Q: What surface of the target does the binder cover?

A: A mostly helical patch on ClpS, the ATP-dependent Clp protease adapter protein, from Planctomycetota. Methionine, valine and leucine side chains form a nonpolar surface, bordered by polar and acidic residues. All structures and outcomes here come from prediction rather than measurement.

Q: The target sequence is: MGRTPFLSNAGVTTKPKPVEETHTRHLPPYNVILENDDDHSMQFVVEVLCKALSVAVERAVAFMLEAHESGRAVVWTGPKEVAELKLEQIQTFHEVRQSDGKKLGPVGCTIEPAPGP

The starting minibinder, of 69 residues, is: SDFRIEIEPDGENVAITVYYGGNRFYGYYDENGRLLEMEMTADDEDFLRLIRLLLKVLARKFLRLRRQQ

Predicted starting complex, target first:
């Protein structure tokens, strides 16, 4: 079984795959969005981000401050299924407010398709 | 975790302390959010810029919420 020479195209079928076969392979990535959150302590938000996103405190603080300044911050981007998992993990944590002992709802967070370049 | 925030009112003023990585970061603010005193023990300039912003945001958020009472 021999290989065809690199410089010969005679008798070699080199038709590339149709473009249609690849259009379903590039699903858009999703953003995980931290929303500005005046209800939760900043310490709690930092702790949740560190645990759910596996980021260092410095990165979590930066995300939280961006959400505070801009109303929202993109804290993770990637495949939809992973973004959904991270959203669910963030939403698992609940703060107990020290002033009245109330169990608060989850940190404000959503996912959305990321825009293209 | 070794990340901890303390907020200590002092009359009309407020002291904000952050502990992280064996370091202490301190800011003391008047009722208008103006910095009166600051002490920090780390030398990482990028991190210090981040923490200075954090202290300011914490102080202003505390003072705003107190005024809404």
């Amino acid at each position: 079984m021999g290989r065809t020479p690199f410089l010969s195209n005679a008798g070699v079928t080199t038709k590339p795959k149709p473009v249609e076969e690849t259009h379903t392979r590039h699903l858009p990535p999703y953003n995980v969005i931290l929303e500005n959150d005046d209800d939760h302590s900043m310490q709690f938000v930092v702790e949740v981000l560190c645990k759910a996103l596996s980021v260092a405190v410095e990165r979590a603080v930066a995300f939280m401050l961006e959400a505070h300044e801009s109303g929202r911050a993109v804290v993770w981007t990637g495949p939809k299924e992973v973004a959904e998992l991270k959203l669910e993990q963030i939403q698992t944590f609940h703060e107990v407010r020290q002033s009245d002992g109330k169990k608060l709802g989850p940190v404000g967070c959503t996912i959305e398709p990321a825009p293209g370049p | 975790s070794d990340f901890r925030i303390e907020i200590e009112p002092d009359g009309e003023n407020v002291a904000i302390t952050v502990y992280y990585g064996g370091n202490r970061f301190y800011g003391y603010y008047d009722e208008n959010g103006r910095l009166l005193e600051m002490e920090m023990t780390a030398d990482d300039e990028d991190f210090l810029r981040l923490i200075r912003l954090l202290l300011k945001v914490l102080a202003r958020k505390f003072l705003r919420l107190r005024r809404q009472q």

How does the first round go, with L50Y, V57Y and K61A in the binder's helix?

A: The calculation strongly disfavors it. In the start, binder Leu50 rests on target Glu58, Val61, Ala62 and Leu65, binder Val57 on target Met42, Leu65 and His68, and binder Lys61 on target Asp38. The variant has no reliable pose. The tyrosines may crowd the interface, but no substitution can be blamed alone.

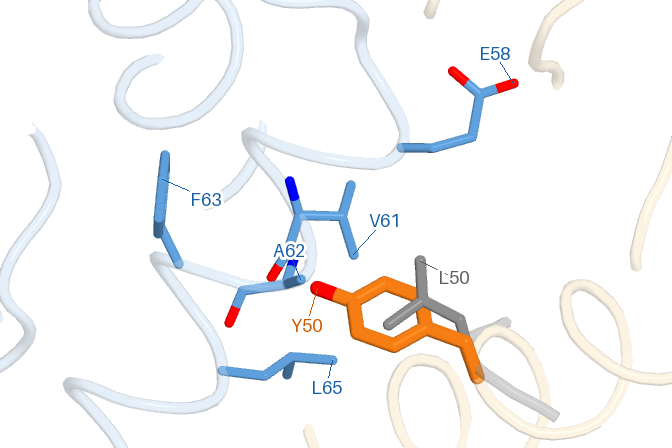
L50Y laid onto the earlier pose, with the old side chain gray, the new one orange, and target Glu58, Val61, Ala62 and Leu65 blue. Only one of the repeated predictions is pictured each time, with dashes for its possible hydrogen bonds; the text goes by what most predictions agree on, which may be fewer bonds.

Q: What about F3L with K56R?

A: This pair is strongly disfavored too. The binder's loop residue Phe3 lies against target Gln43, Val46, Val57 and Val61, with a backbone hydrogen bond to Gln43, while its helical Lys56 has no lasting contact. The variant cannot be placed with confidence. Losing the ring's broad nonpolar face is a plausible cause, though it is not isolated.

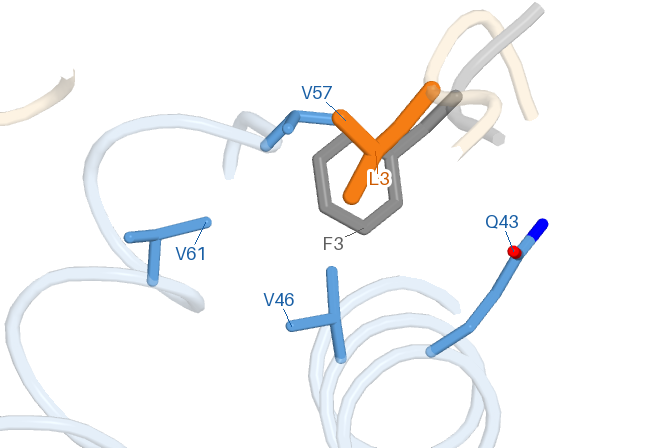
F3L beside target Gln43, Val46, Val57 and Val61.

Q: And I5K alone?

A: It is strongly disfavored. Ile5, on the binder's first strand, sits against target Met42 and Gln43 and makes a backbone hydrogen bond to Gln43. Lysine gives no dependable pose, perhaps because its charge is costly to bury beside methionine.

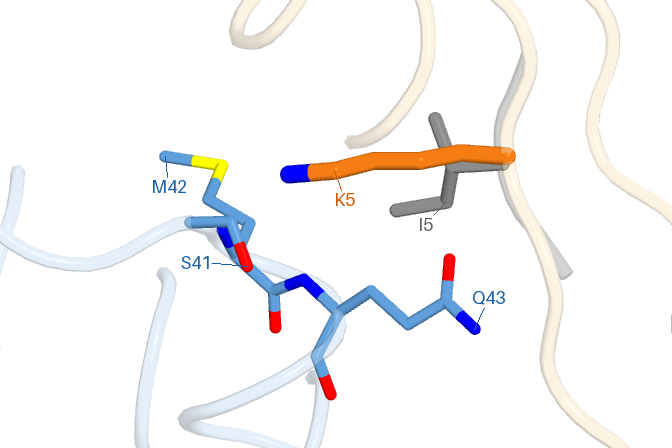
I5K laid onto the earlier pose, near target Ser41, Met42 and Gln43.

Q: How do F3Y and V57A fare?

A: The calculation disfavors them by a wide margin. One adds a hydroxyl to the ring facing the target's valines, and the other shortens the side chain meeting target Met42, Leu65 and His68. No trustworthy pose emerges, and their effects cannot be separated.

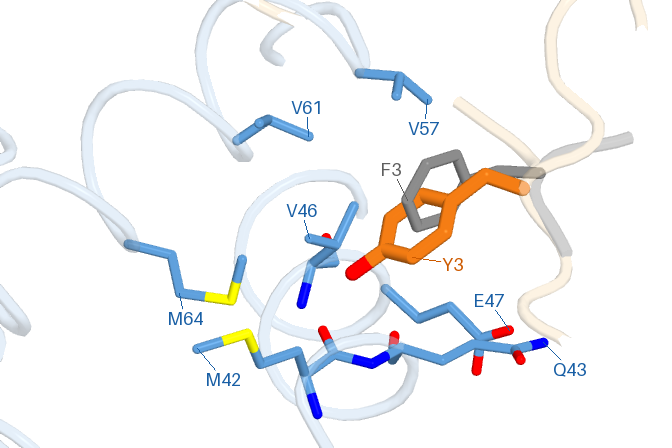
F3Y laid onto the earlier pose, among target Gln43, Val46, Val57 and Val61.

Q: What does L54F do?

A: It is disfavored. The binder's helical Leu54 touches target Val61 and Leu65, and phenylalanine also reaches Met42 and Met64. Binder Lys61 gains a hydrogen bond to the backbone of target Asp37, but binder Phe3 loses target Val61 and binder Ile5 loses target Met42. The larger ring seems to make its contacts at its neighbors' expense.

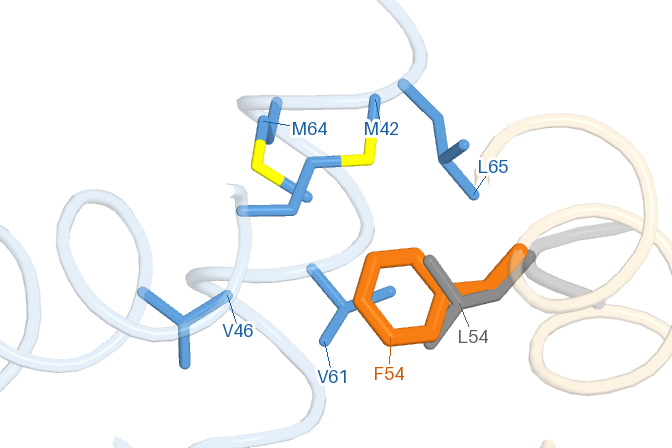
L54F with target Met42, Val61, Met64 and Leu65.

Q: And K61H?

A: Strongly disfavored. Binder Lys61 reaches from the helix to Asp38 in a target loop, and histidine leaves the pose uncertain. Being shorter and mostly uncharged, it probably suits that acidic edge less well.

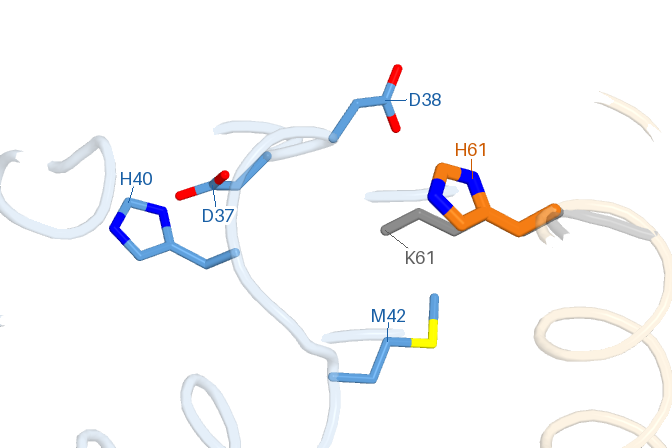
K61H laid onto the earlier pose, near target Asp37, Asp38, His40 and Met42.

Q: What comes of Y20F with V57M?

A: The calculation strongly disfavors the combination. Tyr20, on the binder's second strand, leans on target Val57 and Glu58 and hydrogen-bonds to Glu58. Phenylalanine lacks the hydroxyl, while methionine lengthens the side chain facing target Met42, Leu65 and His68. Either could matter, and there is no reliable pose to consult.

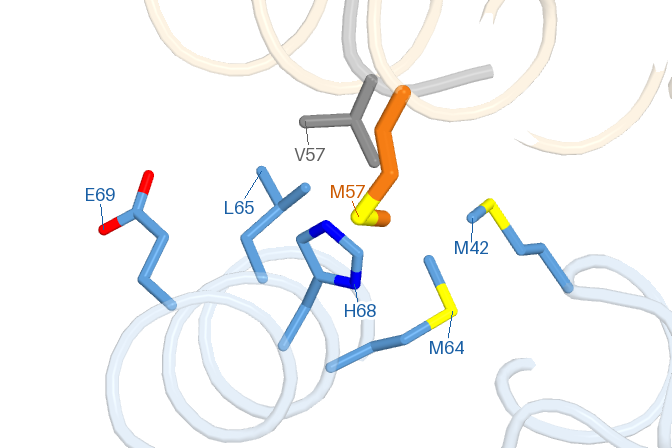
V57M beside target Met42, Met64, Leu65 and His68.

Q: What about F3L, L50W and L53I together?

A: They are disfavored, and the binder sits differently. Its residue 3 moves from target Gln43 and the valines to Met42 and His68. Binder Trp50 leaves the leucine's site for target Met42, Gln43, Val46 and Met64, and helical residue 53 trades target Leu65 for Val57 and Glu58. With so much rearranged, no single cause stands out. The start remains the working design.

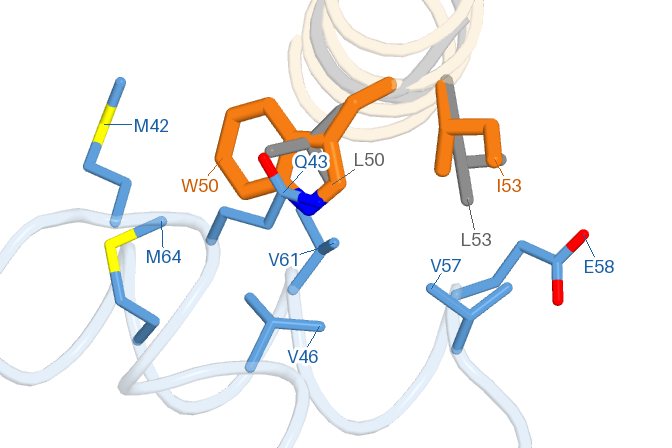
L50W and L53I, with the old binder laid onto the new pose, near target Met42, Gln43, Val46, Val57, Glu58 and Met64.

Q: How do Y20H, F47L and V57A fare?

A: The calculation strongly favors them, and all three enter the working design. Binder His20 keeps tyrosine's contacts, including the hydrogen bond to target Glu58. In the binder's helix, Leu47 only grazes that glutamate, where Phe47 rested against it, and Ala57 keeps target Met42 but gives up Leu65 and His68. Binder Lys61 gains target Met42, while binder Leu53 eases off target Leu65. Smaller side chains may let the helix settle better, but the credit belongs to the set. V57A also appears in the disfavored pair with F3Y, so its company matters.

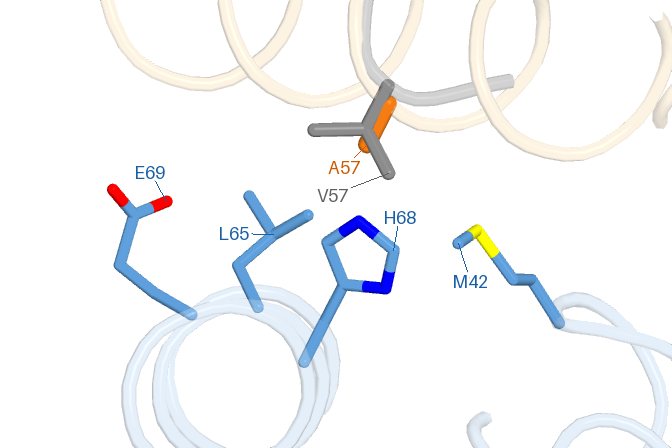
V57A with target Met42, Leu65, His68 and Glu69.

Q: What does R4K do?

A: It is favored and carried forward. At this position on the binder's first strand, arginine and lysine are both positive and both merely brush target Gln43. The contacts do not explain the gain.

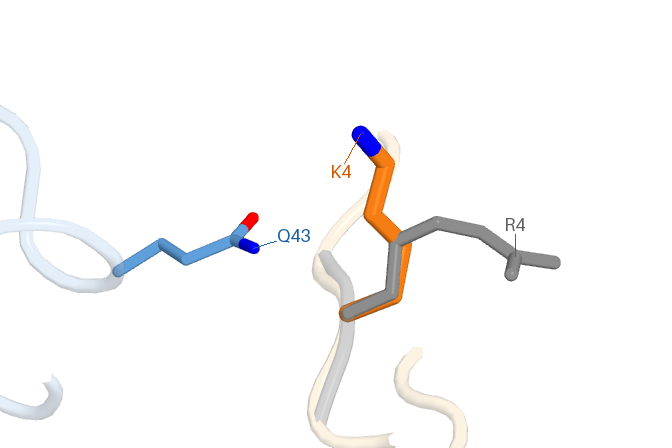
R4K beside target Gln43.

Q: And L50Y alone?

A: It is strongly disfavored. Binder Leu50 now fits against target Glu58, Val61 and Ala62, and tyrosine yields no convincing pose. This spot on the target helix probably lacks room for a large aromatic ring, which agrees with the earlier rounds containing L50Y and L50W.

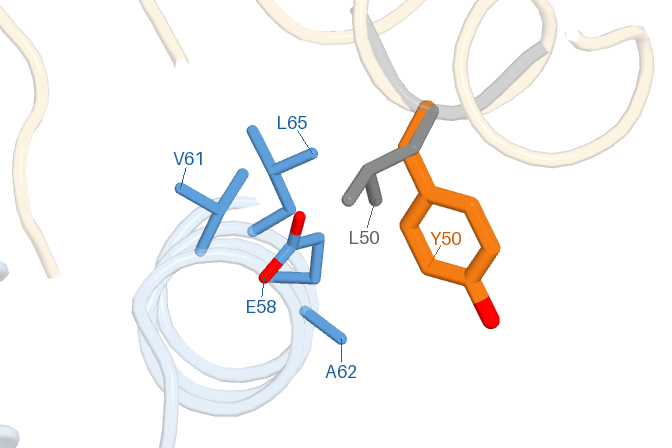
L50Y laid onto the earlier pose, against target Glu58, Val61, Ala62 and Leu65.

Q: What about K4T?

A: The calculation strongly disfavors it. The light touch of binder Lys4 on target Gln43 disappears, and the pose shifts. Length or positive charge may matter here, but so faint a contact hardly explains so large an effect.

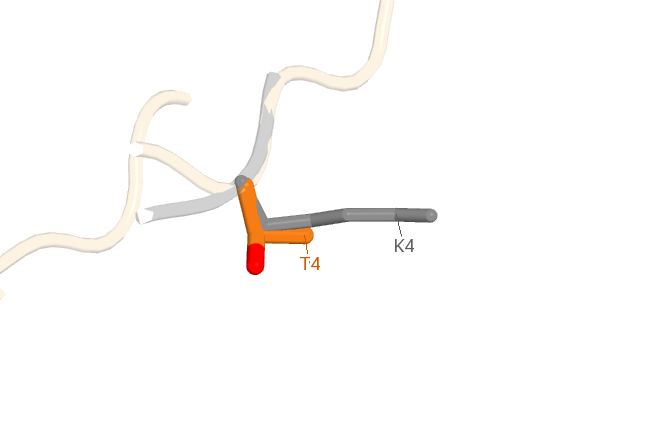
K4T, with the old binder laid onto the new pose.

Q: How does the round with L53R and L54V go?

A: It comes out strongly disfavored. Where binder Leu53 only skims target Leu65, arginine lies against it and forms a salt bridge with target Glu69. Binder Val54, however, keeps target Leu65 and loses Val61. Binder Phe3 also loses its backbone hydrogen bond to target Gln43, and binder Lys61 leaves target Met42. Valine may be too short and less suited to a helix, though arginine could share the blame.

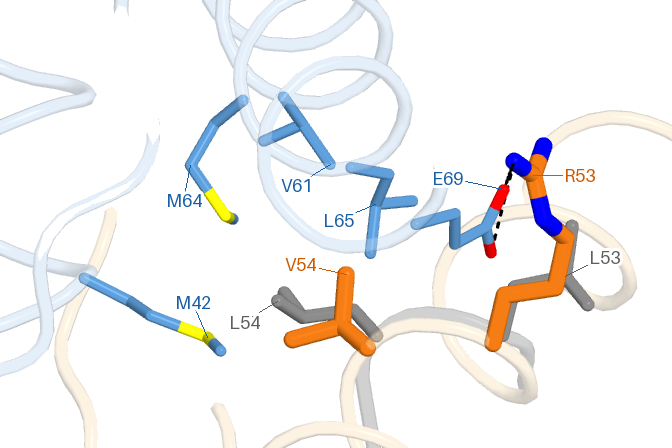
L53R and L54V near target Val61, Leu65 and Glu69.

Q: And F3W, K4H and H20L?

A: The set is heavily disfavored. Binder Trp3 gains target Glu47 but loses Val61 and the backbone hydrogen bond to Gln43, which binder His4 brushes just as lysine does. Binder Leu20 touches target Val57 and Glu58, but its side chain cannot make histidine's hydrogen bond. These losses may outweigh a new hydrogen bond from binder Lys61 to the backbone of target Asp38.

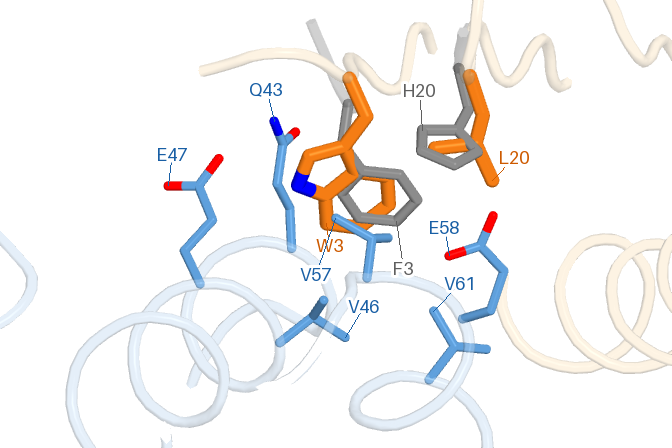
F3W and H20L with target Gln43, Val46, Glu47, Val57, Glu58 and Val61.

Q: What comes of F3L, L47H and L58F?

A: The calculation strongly disfavors them. They remove the ring from the target's valines, put a polar side chain where binder Leu47 grazes target Glu58, and enlarge the binder's helical Leu58, which rests on target Met42. The pose is unresolved, so the cause stays open.

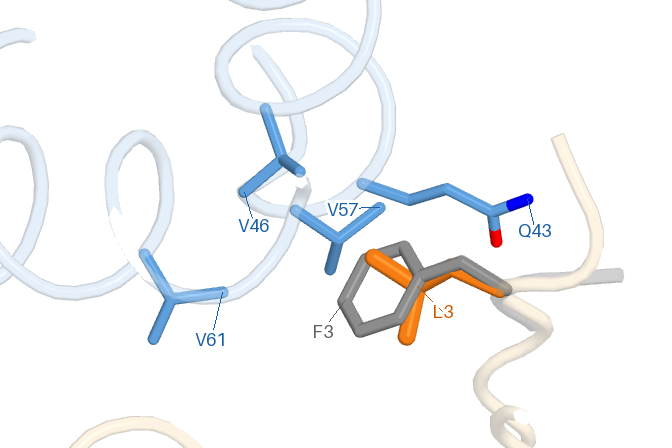
F3L laid onto the earlier pose, beside target Gln43, Val46, Val57 and Val61.

Q: What about H20Y with L58A?

A: The pair is favored, and both join the working design. Binder Tyr20 keeps histidine's contact with target Val57 and hydrogen bond to Glu58, and adds packing against Glu58. Binder Ala58 scarcely reaches target Met42, which leucine rests on. Binder Leu65 gains target Asp38, while binder Phe3 loses its backbone hydrogen bond to target Gln43. The larger ring, the slimmer helix face or both may be responsible.

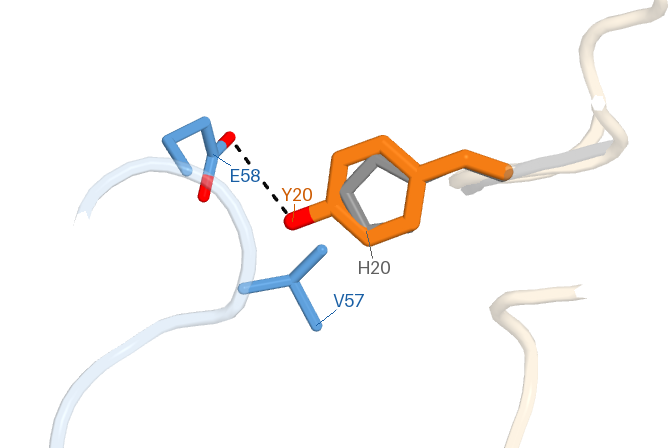
H20Y beside target Val57 and Glu58.

Q: Which design is best overall?

A: This working design, which the calculation strongly favors over the start and which has a confidently predicted interface. It carries R4K, F47L, V57A and L58A, with position 20 back to tyrosine.

Its sequence is: SDFKIEIEPDGENVAITVYYGGNRFYGYYDENGRLLEMEMTADDEDLLRLIRLLLKAAARKFLRLRRQQ

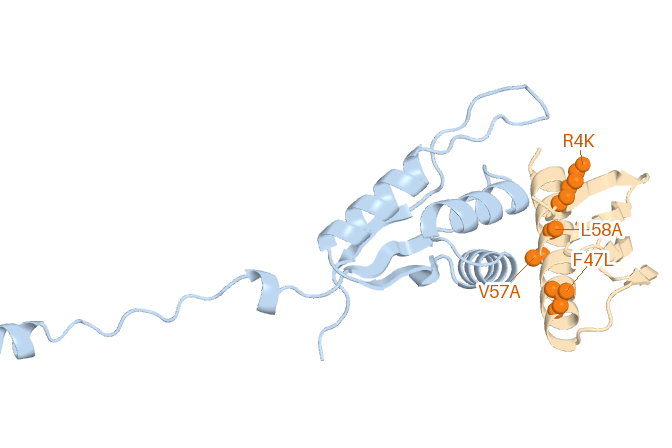
The whole final complex, with the target pale blue, the binder pale orange and the side chains that differ from the start as orange spheres.

Q: What does this target want from a binder?

A: The predictions favor closely sized nonpolar side chains at the center: binder Phe3 on target Val46, Val57 and Val61, binder Ile5 on target Met42 and Gln43, and binder Leu50 and Leu54 around target Val61. At the acidic edges, they favor a hydrogen-bonding ring, tyrosine or histidine, at binder position 20 beside target Glu58, and binder Lys61 beside target Asp38. That aspartate also touches binder Leu65 and forms a salt bridge with binder Arg64, though neither is varied.

Lysine is the preferred residue of those tried at binder position 4, for unclear reasons. Smaller side chains at binder positions 47, 57 and 58 are favored, but only as tested in combinations. The predictions argue against lysine at 5, tyrosine at 50, phenylalanine at 54, histidine at 61 and threonine at 4, and every combination replacing Phe3 is disfavored. They favor preserving the central fit over adding a contact or salt bridge that disturbs it.